Designing a minibinder for a Staphylococcus regulator

A lone phenylalanine stands out among the leucines, isoleucines and methionines of this site, a mostly helical surface edged by a loop bearing arginines and serines. The target is a regulator from Staphylococcus, possibly just one domain of it, and the binder is an 81-residue helical protein.

Target sequence: MDNKQVLNVESIFYYESNRKKIISELKKQHSLKLNDILFLYHLKSTNSRRISLHKVKQSIDFSLMEIHKSLTTLTEKNMAELLKSFDSIQKNVLGSN

Starting binder: SSNLTVDEAVEFIRSVLEVAGDKVENFAIALKFALSQIEETEDEEERRELRRRLRRILRRRYRGNPRLLREAARVIREYYQ

Predicted starting complex, target first:
């Protein structure tokens, strides 16, 4: 588990096409790399009081250097605005299905 | 997330807060992330020590910034309510 990138398998498994659309739109709108998007998703999960940390524990295995790099990128692009954009994109993708 | 000593975890937390800068919203997000890393720590004694060290970092680093200190208090209060 710790040697692989771990995502919330439950959500991704049931929404594979939606996951691809959400990632594609985040890359397009914000020029984010895949690792930045996965870290942004992790931040979204840890900032929600209602998400069980146990279910998110299959989290991405980032090195400290990768975490710092992603935090720097997300901060430069305003993390709060990126989280709002993530939520909007997710709702639009799920609502259009 | 990793097998850090307490001192290494403290330095990581300090750098996370530093990278987030002074924007209140980014600071709040970074602080919540730091709290999640602390609470994911399995050892109870280490977890308690990390909580104490985080509060010390906040008081010392942001001594002249009452806006961020108020936000830190709000974030911590909400995290543990």
């Amino acid at each position: 588990m710790d040697n692989k990138q771990v995502l919330n398998v439950e959500s991704i498994f049931y929404y594979e096409s939606n996951r691809k659309k959400i990632i594609s739109e985040l890359k397009k709108q914000h020029s984010l790399k895949l690792n930045d998007i996965l870290f942004l998703y992790h931040l979204k999960s840890t900032n929600s009081r209602r998400i069980s940390l146990h279910k998110v524990k299959q989290s991405i295995d980032f090195s400290l250097m990768e975490i710092h790099k992603s935090l720097t990128t997300l901060t430069e692009k305003n993390m709060a605005e990126l989280l709002k954009s993530f939520d909007s994109i997710q709702k639009n993708v799920l609502g259009s299905n | 997330s990793s097998n850090l000593t307490v001192d290494e975890a403290v330095e990581f937390i300090r750098s996370v807060l530093e990278v987030a800068g002074d924007k209140v919203e980014n600071f709040a997000i970074a602080l919540k992330f730091a709290l999640s890393q602390i609470e994911e720590t399995e050892d109870e004694e280490e977890r308690r020590e990390l909580r104490r060290r985080l509060r010390r970092i906040l008081r010392r680093r942001y001594r002249g910034n009452p806006r961020l200190l108020r936000e830190a208090a709000r974030v911590i209060r909400e995290y543990y309510q």

All structures and outcomes here are computed, so they forecast binding without measuring it. Each step alters the best design so far and is compared with it. At the outset, the model cannot place the binder on the target with confidence.

Step 1. What happens with N to Y at position 26, in the binder's second helix? Result: The design ranks lower, and the change is dropped. A large aromatic ring replaces a small amide, but neither version docks convincingly, so there are no reliable contacts to explain the difference.

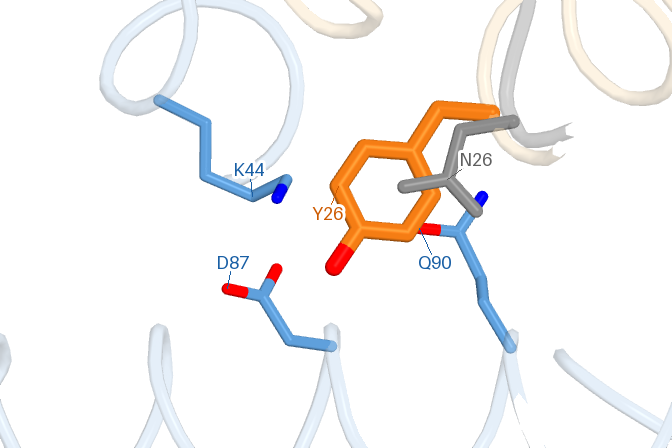
N to Y at position 26 near target K44, D87 and Q90, with the old binder laid onto the new pose; close-ups show the old side chain gray, the new one orange and target residues blue. In every panel, a dashed line is a polar contact in that particular model; the text follows the consensus of the predictions, so the two can differ.

Step 2. How does V to Q at position 19, in the first helix, compare? Result: Predicted binding is weaker, so V19 stays. Glutamine is longer and more polar than valine, and either property could matter, though the binder's placement remains too uncertain to tell.

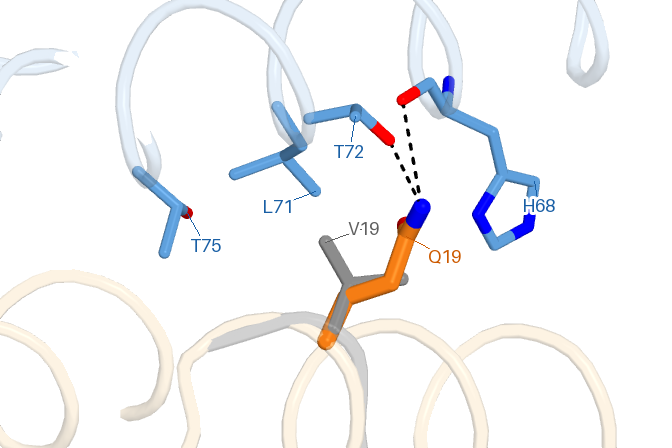
V to Q at position 19, with target H68, L71, T72 and T75.

Step 3. What about V to F at position 16 together with Q to L at position 37? Result: The pair ranks higher and is carried forward. A credible complex now appears, with binder F16, in the first helix, against target I67, H68 and L71, and binder L37, in the second, against target L53. Both plausibly bury nonpolar surface, but their separate contributions are unknown.

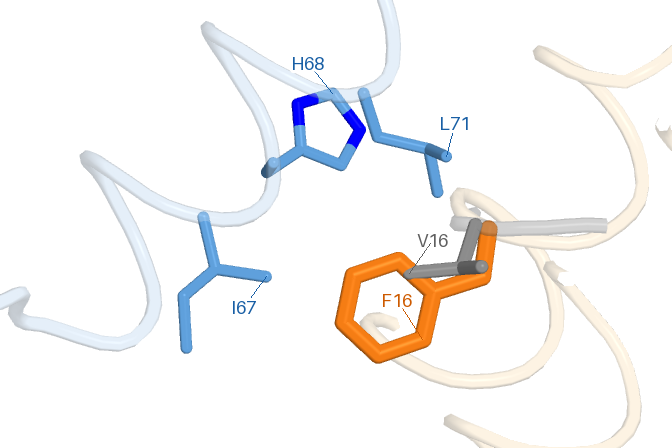
V to F at position 16, with target I67, H68 and L71.

Step 4. How do K to I at position 32 and Y to W at position 79, in the second and fourth helices, fare together? Result: The calculation disfavors them, and both are discarded. Binder K32 hydrogen-bonds to the backbone of target S48 and lies along R49 and I51, while binder Y79 rests on target R50 and bonds to it through its own backbone. The variant has no dependable placement. Isoleucine cannot offer lysine's side-chain hydrogen bond, but the bulkier tryptophan could also be responsible.

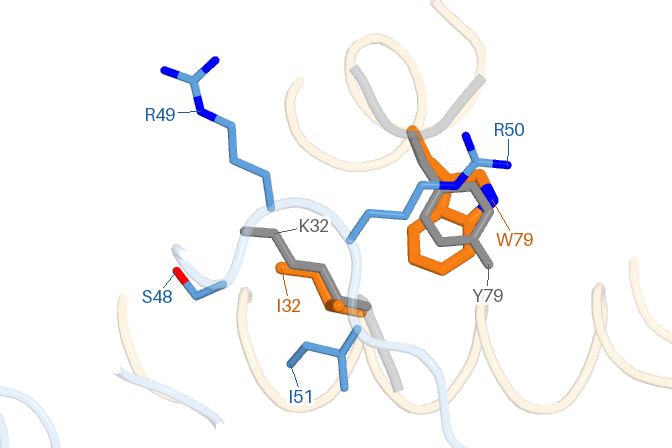
K to I at position 32 and Y to W at position 79, with target S48, R49, R50 and I51.

Step 5. What follows from S to T at position 36 with E to D at position 40, both in the second helix? Result: This is a predicted loss, and neither is kept. Binder S36 hydrogen-bonds to the backbone of target I51 and L53, and binder E40 to target S52 and the backbone of L53 and H54. After the changes, the docking becomes uncertain. Such bonds depend on precise geometry, which either an added methyl group or a shortened acid might upset.

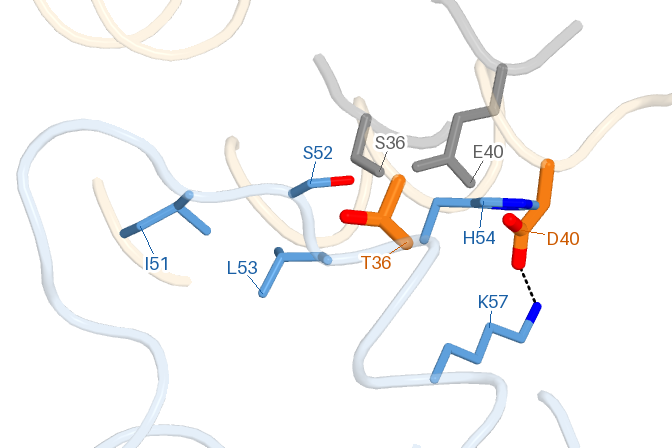
S to T at position 36 and E to D at position 40, with target I51, S52, L53 and H54.

Step 6. What does E to P at position 25 do in the second helix? Result: The ranking is about the same, and E25 remains. Neither residue makes lasting contact with the target. Proline often disrupts helices, but it is easier to accommodate near a helix's beginning, as here.

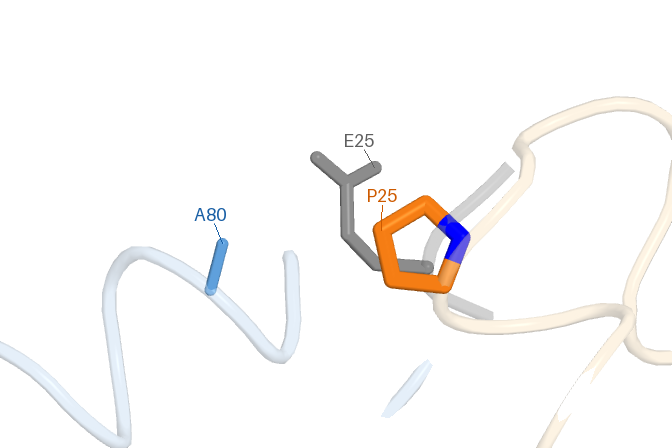
E to P at position 25, with target A80.

Step 7. Where do A to Y at position 20 and F to V at position 33 take the design? Result: Predicted binding is much weaker, and the pair is rejected. Binder A20, in the first helix, only grazes target T75, whereas binder F33, in the second, nestles among target F39, L43, I51, L53 and I67. The model cannot settle on a position for the variant. Valine may underfill that hydrophobic pocket, tyrosine may crowd its neighbours, or both.

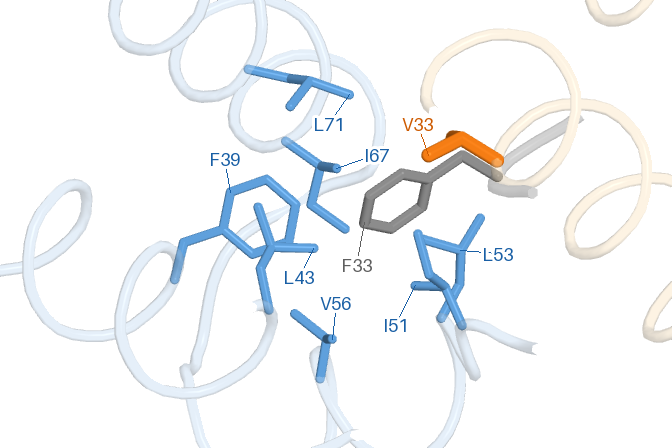
F to V at position 33, with target F39, L43, I51, L53 and I67.

Step 8. And F to W at position 33, on its own? Result: The design ranks far lower, so F33 is retained. Its contacts in the pocket around target F39 give way to an unreliable docking. Tryptophan is aromatic too, but its larger double ring probably does not fit. Along with step 7, this suggests a pocket selective for size and shape.

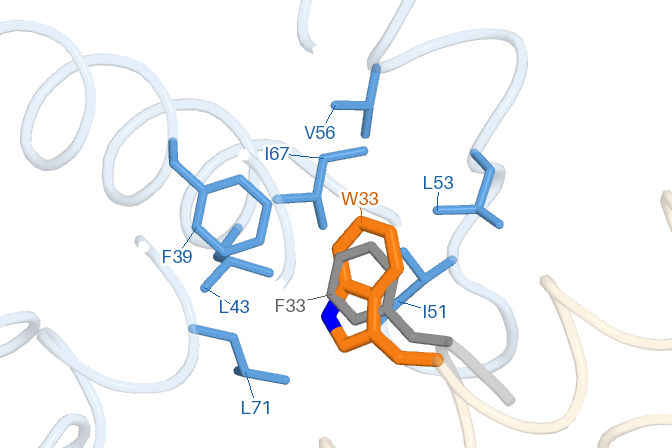
F to W at position 33, with target F39, L43, I51, L53 and I67.

Step 9. What is the effect of E to D at position 40 alone? Result: It is expected to hurt and is not adopted. Binder E40 bonds to target S52, L53 and H54, while the D40 variant cannot be placed reliably. The charge is unchanged, so reach is the likely issue. This change could account for the loss in step 5, leaving threonine's effect unresolved.

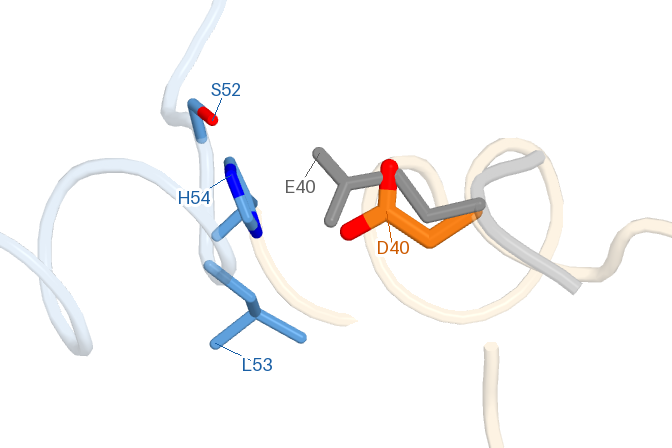
E to D at position 40, with target S52, L53 and H54.

Step 10. How does N to V at position 26 turn out? Result: It brings a large predicted gain and joins the best design so far. Binder N26 lies against target T75, whereas V26 meets L74. Elsewhere, binder F16 reaches target L64, E25 touches M79, and the backbone of V19 bonds to T75, although F33 loses L43. A compact nonpolar residue seems to seat the binder better. That would also fit tyrosine's lower ranking in step 1, albeit in an earlier design.

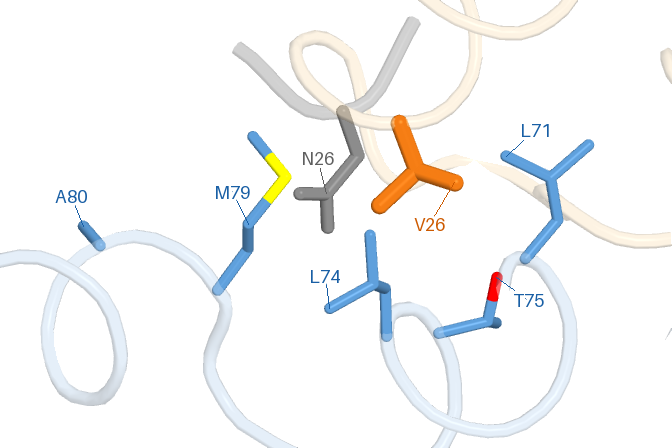
N to V at position 26, with target L71, L74, T75 and M79.

Step 11. What comes of F to R at position 16? Result: The calculation strongly disfavors it, and F16 stays. The phenylalanine covers target L64, I67, H68 and L71, but with arginine no trustworthy complex emerges. Putting a charge on this largely nonpolar patch is probably costly, as is giving up the ring.

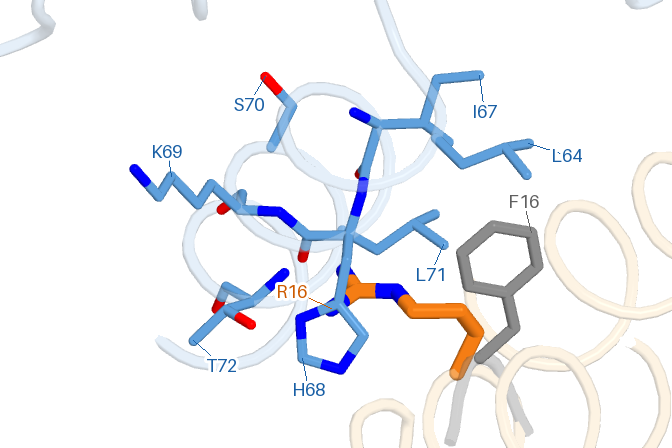
F to R at position 16, with the variant laid onto the earlier design's pose beside target L64, I67, H68 and L71.

Step 12. What does the model make of E to V at position 25? Result: Predicted binding is essentially unchanged, and the change is left out. Binder E25 touches target M79, while valine finds no regular partner. Other contacts shuffle: binder F12 trades target M65 for H68, V26 gains L71 and T75, F16 loses L64, and V19 loses its backbone bond to T75. As with proline, the side chain at 25 appears to matter little.

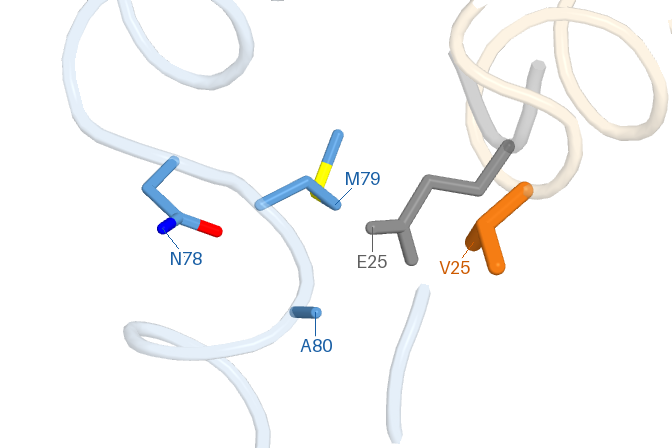
E to V at position 25, with target N78, M79 and A80.

Step 13. How is I to L at position 29, in the second helix, received? Result: It ranks lower, so I29 is kept. Isoleucine contacts target L43 and M79, and leucine keeps these while adding I51. Binder F33 regains target L43, but F16 loses L64, E25 loses M79, and V19 touches T75 without its backbone bond. Leucine's different branching may shift the fit, though similar losses cost nothing evident in step 12, so the contacts leave the cause open.

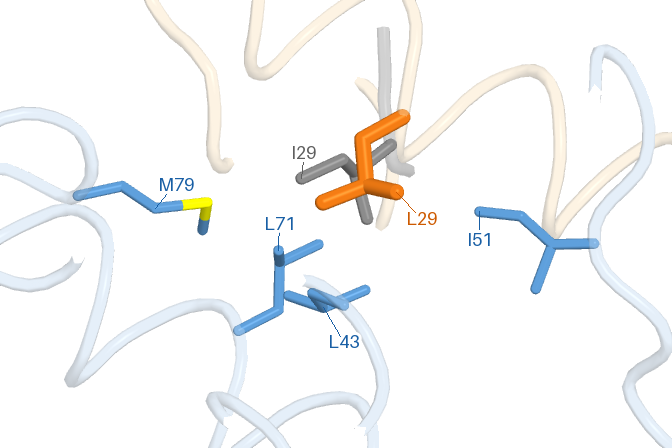
I to L at position 29, with target L43, I51, L71 and M79.

Step 14. What happens with K to M at position 32 and Y to L at position 79? Result: The combination is expected to hurt and is set aside. Binder M32 keeps lysine's contacts with target R49 and I51 and adds R50, but L79 loses tyrosine's contact and backbone bond with R50. Contacts around binder positions 12, 16, 19 and 26 shift as in step 12. Losing the tyrosine is a plausible cause, yet here, as in step 4, the lysine goes with it.

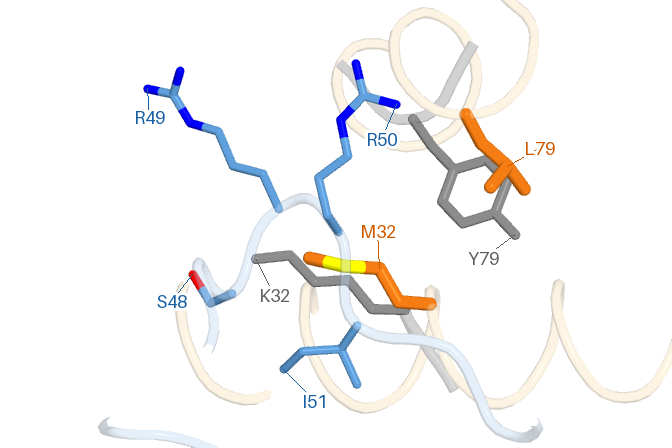
K to M at position 32 and Y to L at position 79, with target S48, R49, R50 and I51.

Step 15. What about V to A at position 19? Result: Predicted binding is stronger, and A19 is carried forward. Valine touches target H68, L71 and T72; alanine keeps only L71, along with the backbone bond to T75. Binder V26 and A30 now reach target L71, while binder S15 loses a hydrogen bond to H68. A smaller side chain may let the helices sit closer, consistent with the longer glutamine ranking lower in step 2.

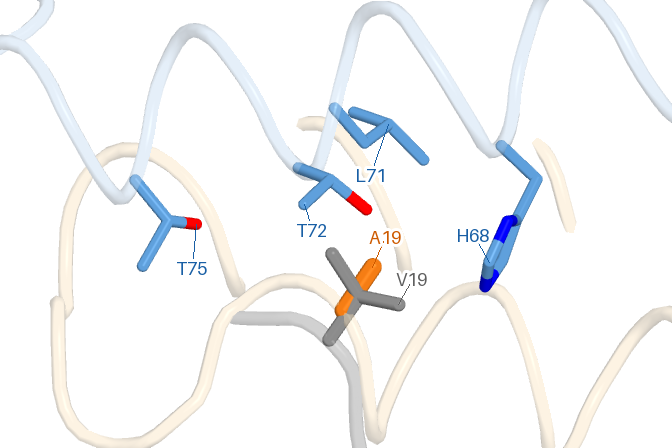
V to A at position 19, with target H68, L71, T72 and T75.

Step 16. How does S to G at position 15, in the first helix, compare? Result: The calculation has no clear preference, and S15 stays. Serine rests against target H68, whereas glycine forms a backbone hydrogen bond to it. One modest interaction apparently substitutes for another.

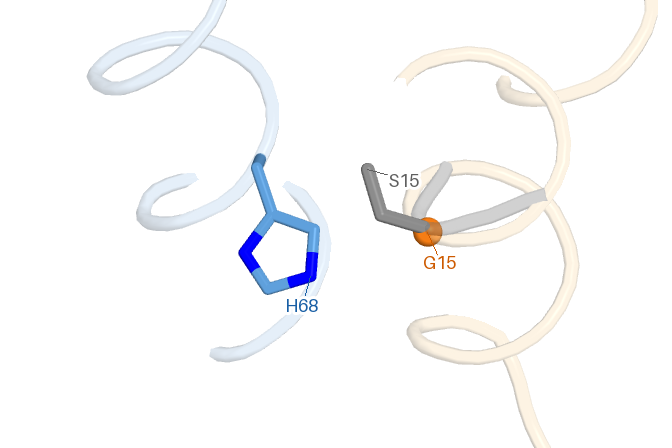
S to G at position 15, with target H68.

Step 17. What follows from S to H at position 36? Result: A large predicted loss rules it out. Binder S36 sits against target L53 and bonds to the backbone of I51 and L53, but with histidine the binder's position becomes doubtful. A ring probably cannot fit where the small hydroxyl approaches the target's main chain so closely.

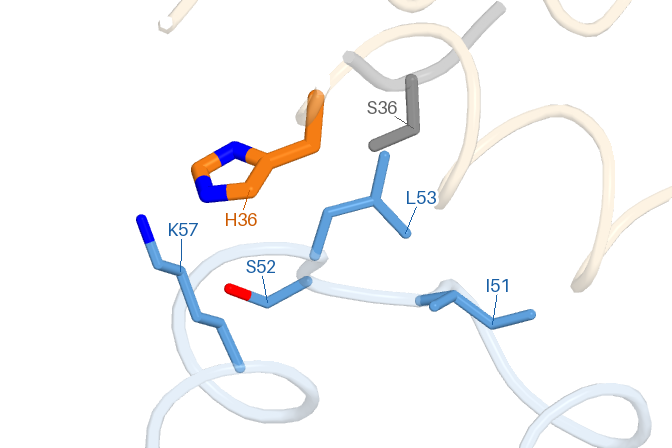
S to H at position 36, with target I51, S52, L53 and K57.

Step 18. What does R to E at position 14, in the first helix, do? Result: The ranking holds roughly level, and R14 remains. Neither residue consistently meets the target, which likely explains why reversing the charge matters so little. Binder V26 loses its contact with target L71 without evident cost.

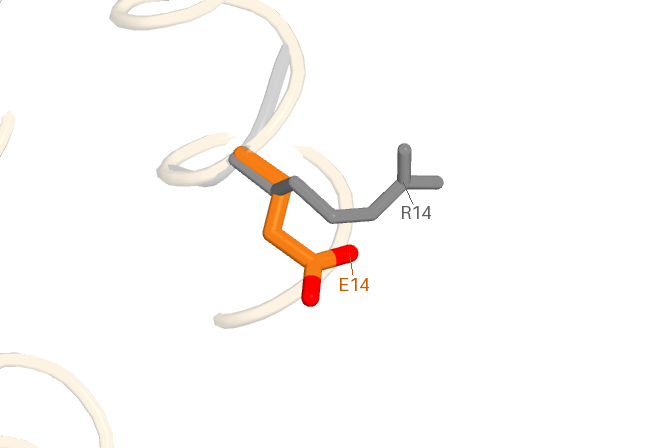
R to E at position 14, with no target residue close enough to be drawn.

Step 19. How does K to N at position 23, in the loop after the first helix, fare? Result: Predicted binding is about equal, and K23 is retained. Lysine leans on target T75, which asparagine only brushes. This peripheral contact seems to contribute little.

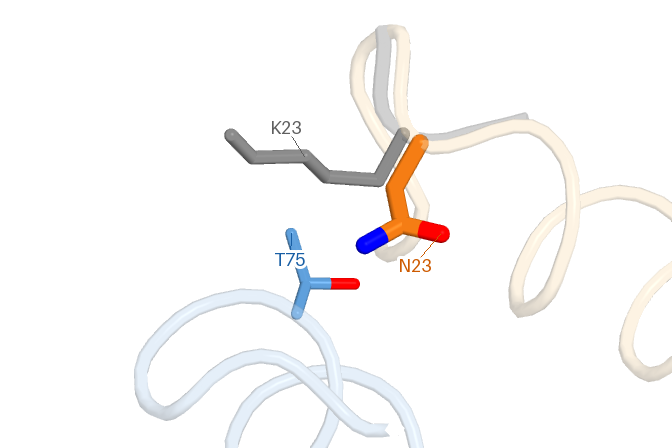
K to N at position 23, with target T75.

The best design overall comes from step 15. It carries V to F at position 16, V to A at position 19, N to V at position 26 and Q to L at position 37. It ranks far higher than the start, and its interface is predicted with confidence.

Final binder: SSNLTVDEAVEFIRSFLEAAGDKVEVFAIALKFALSLIEETEDEEERRELRRRLRRILRRRYRGNPRLLREAARVIREYYQ

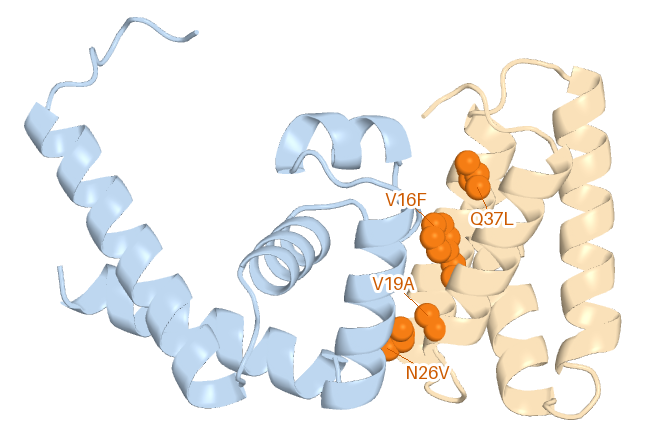
The whole final complex, with the target pale blue, the binder pale orange and side chains that differ from the start shown as orange spheres.

What does this target want from a binder? The predictions favor a hydrophobic centre with closely matched shapes. Binder F33 occupies the pocket of target F39, I51, L53, V56 and I67, and binder F16 covers target L64, I67, H68 and L71. Around target L71, they favor alanine at binder position 19, valine at 26 and isoleucine at 29. Binder L37 lies against target L53, though it is never tested alone.

Along target residues 51 to 54, the predictions favor a small serine at binder position 36 and a full-length glutamate at 40, both bonding to the target's backbone. Binder K32 and Y79, facing target residues 48 to 51, are favored as a pair. Binder positions 14, 15, 23 and 25 tolerate the changes tried. The calculation argues against arginine at binder position 16, bulk at 19, 26 and 36, leucine at 29, a larger ring at 33 and a shorter acid at 40.